Designing a minibinder against a sigma-70 region 4 domain

Target sequence: MAQYVHLDQVPDTGYVETSREKEWRKEEVWAAVGRLPTKQRLVVMMRISQALPFKDIGNILDITEGSAKVNYHHGIKRVKLLLGNNQ

Starting binder sequence: DDDIEELLRERFKERPDEKSREILKLLAELAKAKKEAEKADDPDRDKVRPKIPRLASEAKNLLEEMAKENDDPYMRDFYEILFQVLIAAAND

Computed backbone of the complex, before any changes:
């Protein structure tokens, strides 16, 4: 007998409609950020946690402001993919 | 992309701790001191370089405190990486 947890109705379901992915668990969000390549992870965390301008992030990491912006956008895109959005 | 950014900010709002902000401030001060030391002629470097070991030591102490209090492995990994960045900045 195969149990289909996808129907999912199994696990803890009951909630699906709210704003969808806004109910992602803290662990899933942190896990996704933790899986980023090191530079992307640092840029995302510095940008979100302290709202540092990309110029300052670049100075800390010894990269250009443009490179910091690119790493941020790649990091956000990768987090989105890891969380299972339609990306 | 804005949706993911809001999600991340909400997670940090639940959690940003004072030590995380202090470490980032120390990193910014280290980066500034390092740039000043690299740019300055030798006399000014002697004034700036003593700050670098002190700032690195302060960040190391904060990281050790966070390791005792924080059992979130992702934040610990982030802080460990920050420490490595501090060490690289201090050694240049």
């Amino acid at each position: 007998m195969a149990q289909y947890v996808h129907l999912d109705q199994v696990p803890d379901t009951g909630y699906v409609e709210t704003s969808r992915e806004k109910e992602w668990r803290k662990e899933e969000v942190w896990a996704a950020v933790g899986r980023l390549p090191t530079k992307q992870r640092l840029v995302v965390m510095m940008r979100i946690s302290q709202a540092l301008p990309f110029k300052d992030i670049g100075n800390i990491l010894d990269i250009t402001e443009g490179s910091a912006k690119v790493n941020y956008h790649h990091g956000i895109k990768r987090v989105k993919l890891l969380l299972g959005n339609n990306q | 992309d804005d949706d993911i950014e809001e999600l991340l900010r909400e997670r940090f709002k639940e959690r940003p701790d004072e030590k995380s902000r202090e470490i980032l401030k120390l990193l910014a001060e280290l980066a500034k001191a390092k740039k000043e030391a690299e740019k300055a002629d030798d006399p000014d470097r002697d004034k700036v370089r003593p700050k670098i070991p002190r700032l690195a030591s302060e960040a190391k102490n904060l990281l050790e405190e966070m390791a005792k209090e924080n059992d979130d492995p992702y934040m610990r990994d982030f802080y460990e990486i920050l420490f490595q960045v501090l060490i690289a900045a201090a050694n240049d």

The target is an RNA polymerase sigma factor 70 region 4 type 2 domain-containing protein from a Marinimicrobia bacterium, and the site is mostly helical. Helix 1 of the 92-residue binder starts against target W24, K26, V29, W30 and I48. Helix 2 meets target M46, Q50 and I60, and helix 4 covers target W30, L42 and M45. All structures and binding outcomes here come from computed models of the complex, not from measurement.

The first variant is L7->W/D72->F. Binder L7, in helix 1, rests on target W24, while loop residue D72 has no stable partner. The model finds this variant less likely to bind than the start. It cannot place the binder with confidence, so the contacts offer no explanation and neither aromatic replacement can be singled out.

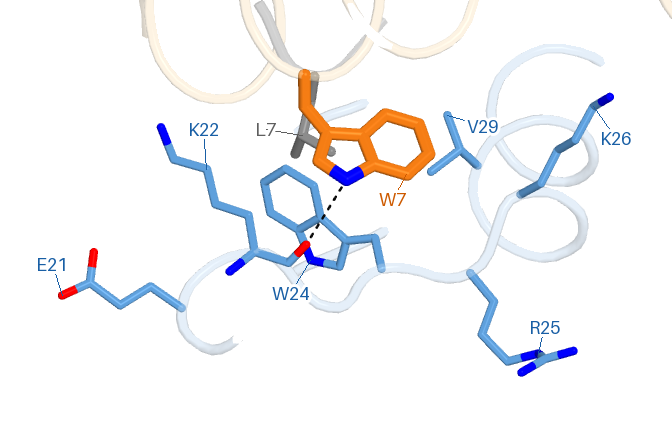
L7->W near target W24, K26 and V29, with the old side chain gray, the new one orange and target residues blue. Each close-up shows one of several predicted models, with close polar atoms joined by dashes; some don't hold up in repeat predictions, and the text doesn't count them.

In E14->Y/L27->E, helix 1 residue E14 gives up a salt bridge with target K26, while L27, in helix 2, has no consistent target contact. Binding is less likely, by the model, and again the pose is uncertain. Tyrosine cannot keep the charge pair, but the cost could come from either replacement.

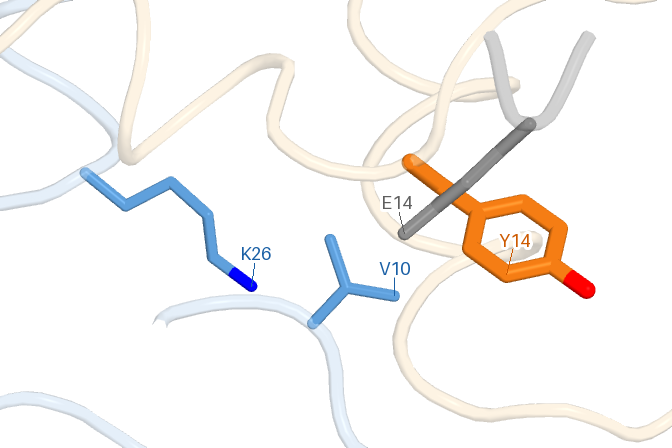
E14->Y with target V10 and K26.

Next comes S20->L/F78->Y. Binder S20, in helix 2, grazes target Q50, and F78, in helix 4, lies on target L42 and M45. The variant is more likely to bind, by the model, and becomes the best design so far. L20 only brushes target S49 and Q50, and Y78 keeps the partners of F78. Elsewhere, binder D3 gains a salt bridge with target R25, while helix 2 loses some packing on target N59 and I60. Leucine favors helices and tyrosine preserves the aromatic ring, but their contributions cannot be separated.

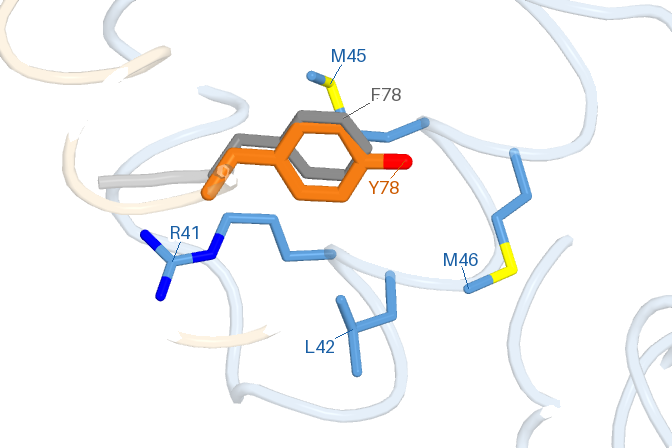
F78->Y with target R41, L42, M45 and M46.

R21->V shortens a helix 2 side chain that leans on target Q50. The model rates it about as likely to bind as the best design so far, and R21 stays. Valine still touches Q50, which suggests that this contact needs neither length nor charge.

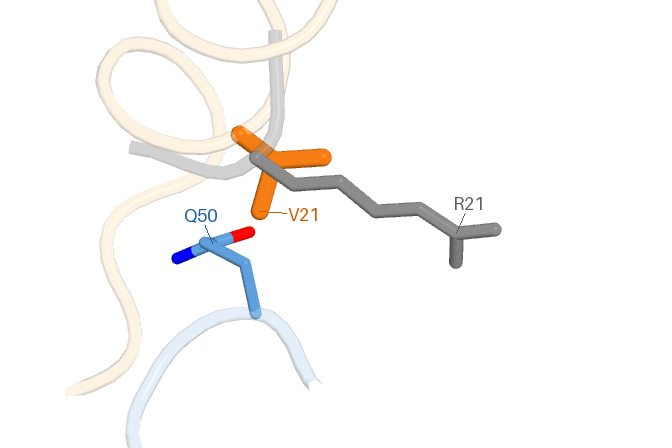
R21->V beside target Q50.

R21->K keeps the positive charge at that same contact with target Q50. The predicted chance of binding is essentially unchanged, so arginine is retained. Lysine also reaches Q50, as expected of a tolerant position.

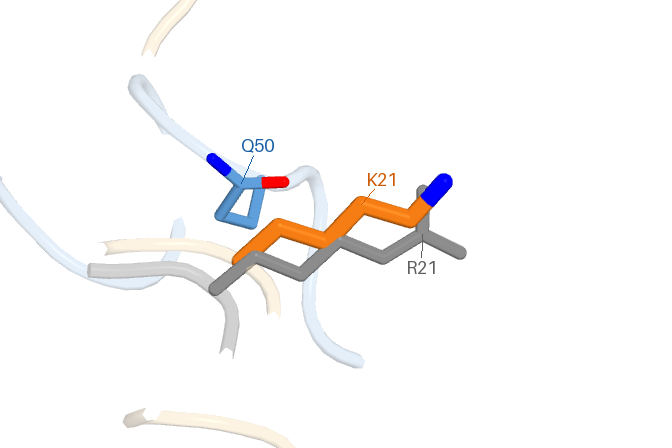
R21->K beside target Q50.

L24->V trims a helix 2 residue that sits against target M46, Q50 and L52. By the model, binding is neither more nor less likely, and L24 remains. Valine keeps Q50 and L52 but misses M46, a contact that appears dispensable.

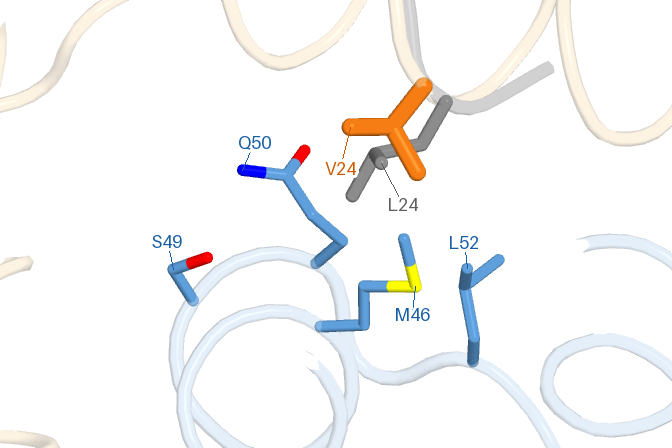
L24->V among target M46, S49, Q50 and L52.

The variant E5->D/D17->E shortens one acidic side chain and lengthens another. Binder E5, in helix 1, touches target I48 and Y72 and hydrogen-bonds to the latter; loop residue D17 skims target Q50. The model judges the pair less likely to bind. D5 keeps the hydrogen bond but loses the packing, and E17 remains marginal. Glutamate's extra methylene may matter at position 5, although that replacement is not tested alone.

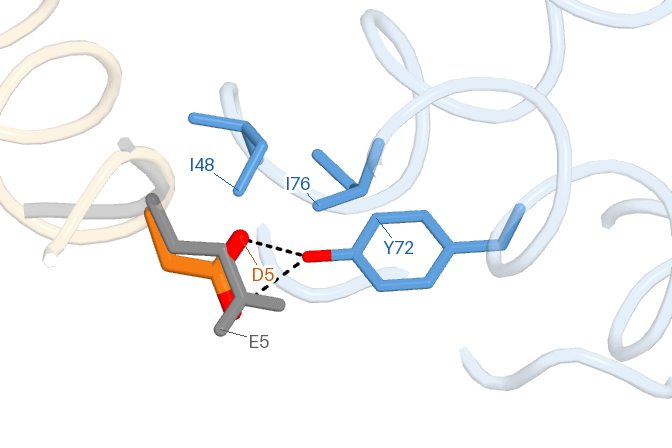
E5->D with target I48, Y72 and I76.

L82->Y enlarges a helix 4 residue in light contact with target L42 and M46. This makes binding less likely, by the model. Tyrosine finds no lasting partner, and binder L24 loses its contact with target M46. The ring probably fits poorly here and shifts the neighboring helix.

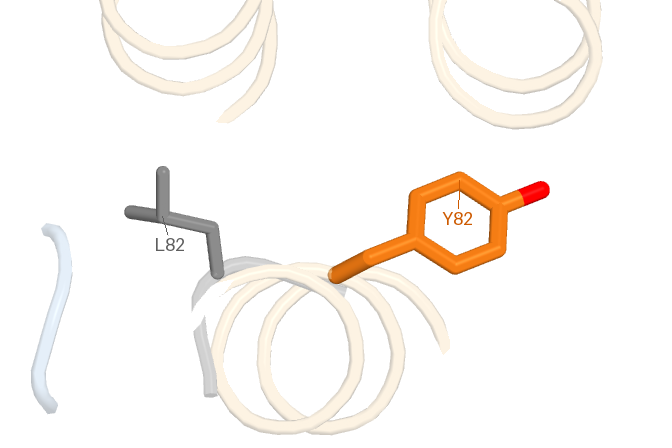
L82->Y, with the old binder laid onto the new pose and no target residue near enough to draw.

L7->F alters a helix 1 residue that now lies along target R25 and K26. Compared with the best design so far, the modelled likelihood of binding falls. F7 contacts target W24 and V29 instead, while binder D3 loses target R25 and binder L8 loses target V33. A large ring may disturb the seating of helix 1, which would also fit the earlier variant containing W7.

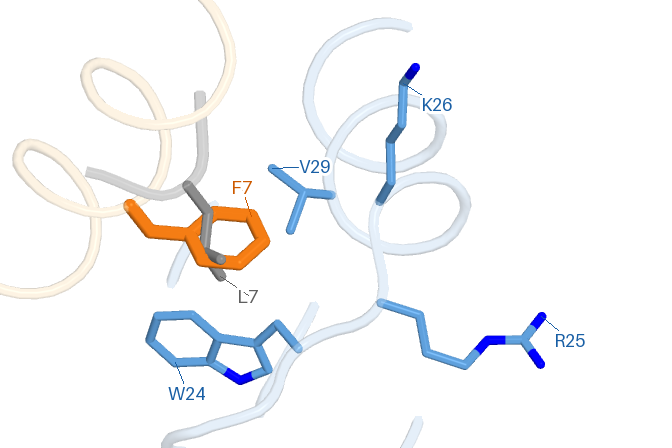
L7->F with target W24, R25, K26 and V29.

L27->A cuts back a helix 2 side chain that now touches target I60. The model sees little difference, and leucine is kept. Alanine still meets I60, though neighboring binder A28 no longer does, so bulk seems unnecessary here.

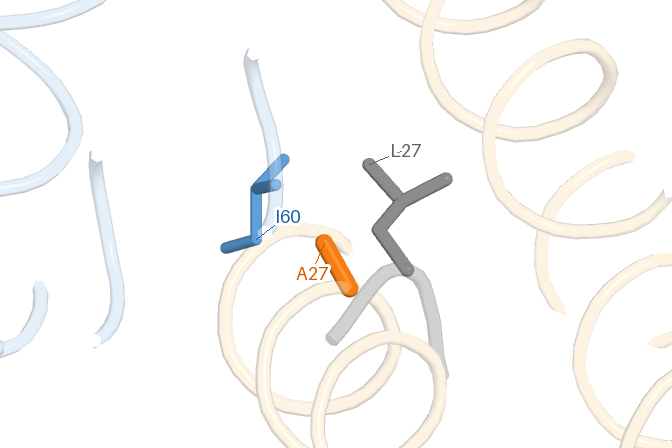
L27->A beside target I60.

D72->Q/M75->N changes two binder residues at target W30: D72 hydrogen-bonds to it from a loop, and M75 presses against it from helix 4. The variant is far less likely to bind, by the model. No reliable pose emerges. Short, polar asparagine is plausibly a poor substitute for methionine against an indole ring, but losing the aspartate could matter too.

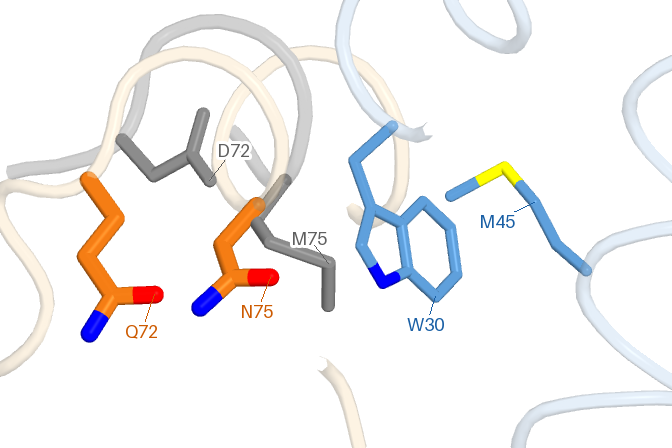
D72->Q/M75->N with target W30 and M45.

I81->D puts a charge in helix 4, where isoleucine rests on target L42. The model finds binding more likely, making this the best design so far. D81 still touches L42, adds target T38 and forms a salt bridge with target R41, while binder V85 also reaches L42. Pairing with an arginine beside the hydrophobic patch probably explains the gain, which comes despite lost salt bridges from binder E10 and E14 to target K22 and K26.

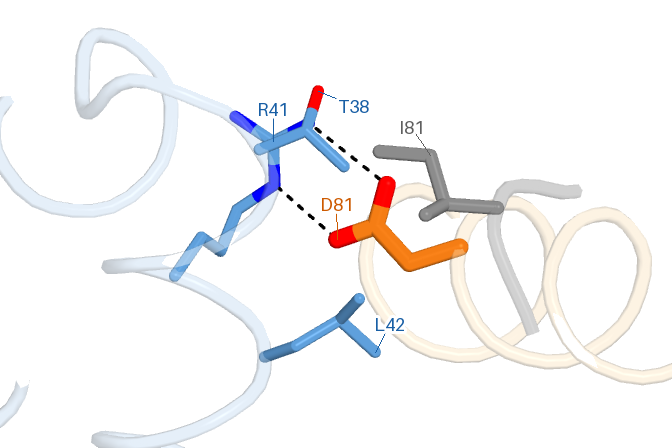
I81->D with target T38, R41 and L42.

Y74->V removes a helix 4 ring that spans target E27, W30 and A31. This variant is more likely to bind, by the model, and is carried forward. V74 nestles against target W30 and G34. Binder R11 gains a salt bridge with target E27, and binder E14 regains target K26. The smaller side chain may suit the shallow surface at the glycine while freeing E27 to pair with helix 1.

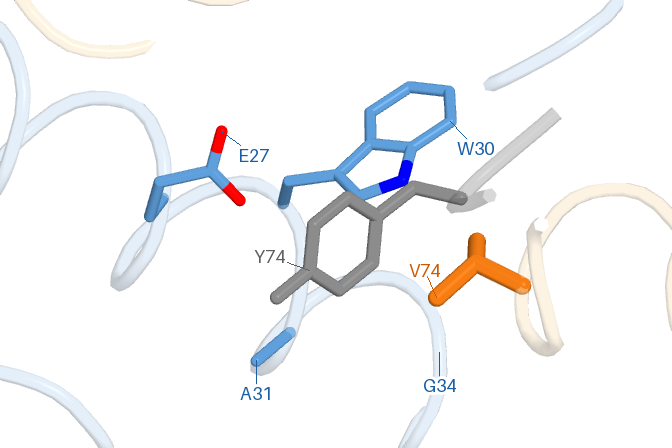
Y74->V with target E27, W30, A31 and G34.

R11->K changes the helix 1 residue that pairs with target E27 and lies on target W30. Predicted binding is about as likely as before, so R11 stays. Lysine keeps both contacts and also touches target K26, suggesting that either positive side chain serves.

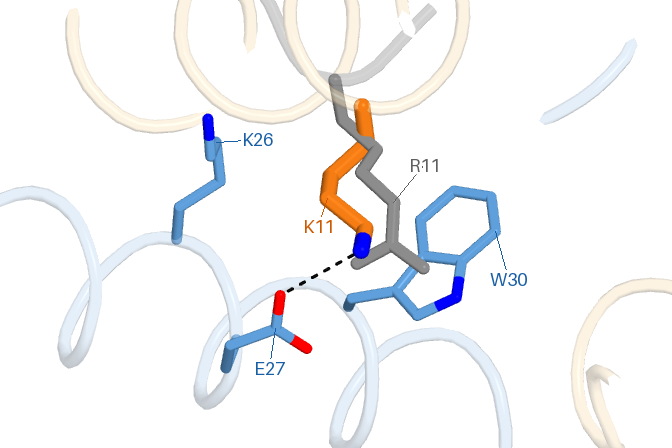
R11->K with target K26, E27 and W30.

L8->V/E14->M alters helix 1 twice. Binder L8 sits among target V29, W30, V33 and I48, while E14 pairs with target K26 but lies near the like charge of target E23. By the model, the variant is less likely to bind. V8 retains only I48, and M14 has no stable partner. Valine probably underfills the hydrophobic patch, though the lost charge pair may contribute.

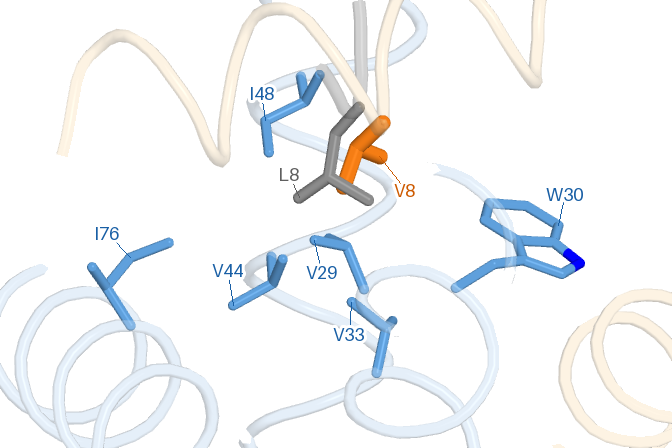
L8->V with target V29, W30, V33, V44, I48 and I76.

In D1->S/R11->K, the binder's N-terminal D1 touches target K80, and R11 contacts target E27 and W30. The model rates this variant more likely to bind, and both replacements are kept. S1 has no regular target contact, and K11 again meets target K26, E27 and W30. Since R11->K alone makes little difference, the gain points to serine or to the combination; the contacts do not show why.

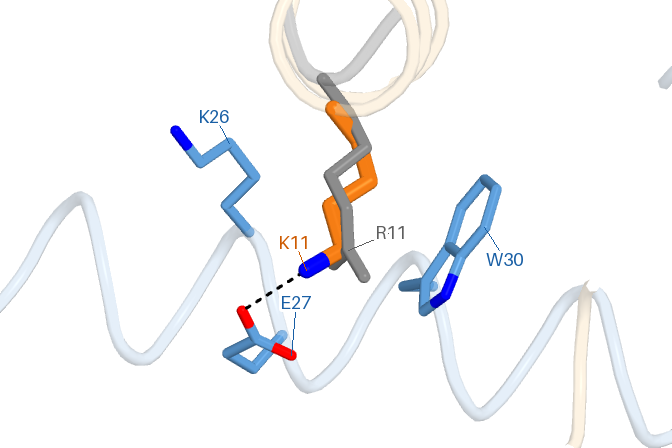
R11->K with target K26, E27 and W30, in the variant also carrying D1->S.

That variant is the best overall. It carries D1->S/R11->K/S20->L/Y74->V/F78->Y/I81->D, has a confidently predicted interface and is far more likely to bind than the start, by the model.

Final binder sequence: SDDIEELLREKFKERPDEKLREILKLLAELAKAKKEAEKADDPDRDKVRPKIPRLASEAKNLLEEMAKENDDPVMRDYYEDLFQVLIAAAND

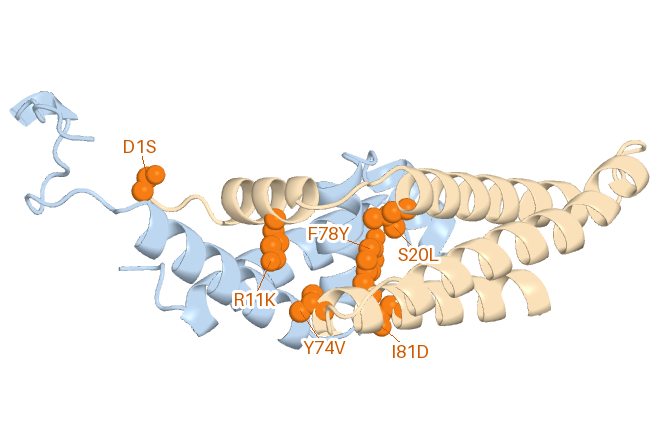
The final complex, with the target pale blue, the binder pale orange and side chains that differ from the start as orange spheres.

The predictions favor a hydrophobic center with matching charges at its rim. In helix 1, binder L8 and F12 cover the patch around target W30 and I48, with leucine at position 7, glutamate at 5 reaching target Y72, and lysine or arginine at 11 pairing with target E27. Binder D72 and M75 meet target W30 with a hydrogen bond and nonpolar packing. Helix 4 does best with compact valine at 74, aspartate at 81 facing target R41, and Y78, L82 and V85 over target L42. Helix 2 is more forgiving, accepting smaller side chains at 21, 24 and 27.

The models argue against aromatic rings at binder positions 7 and 82. On the weaker evidence of paired replacements, they also discourage shortening E5 or L8, removing the charge of E14 and, most strongly, changing D72 and M75 together to glutamine and asparagine.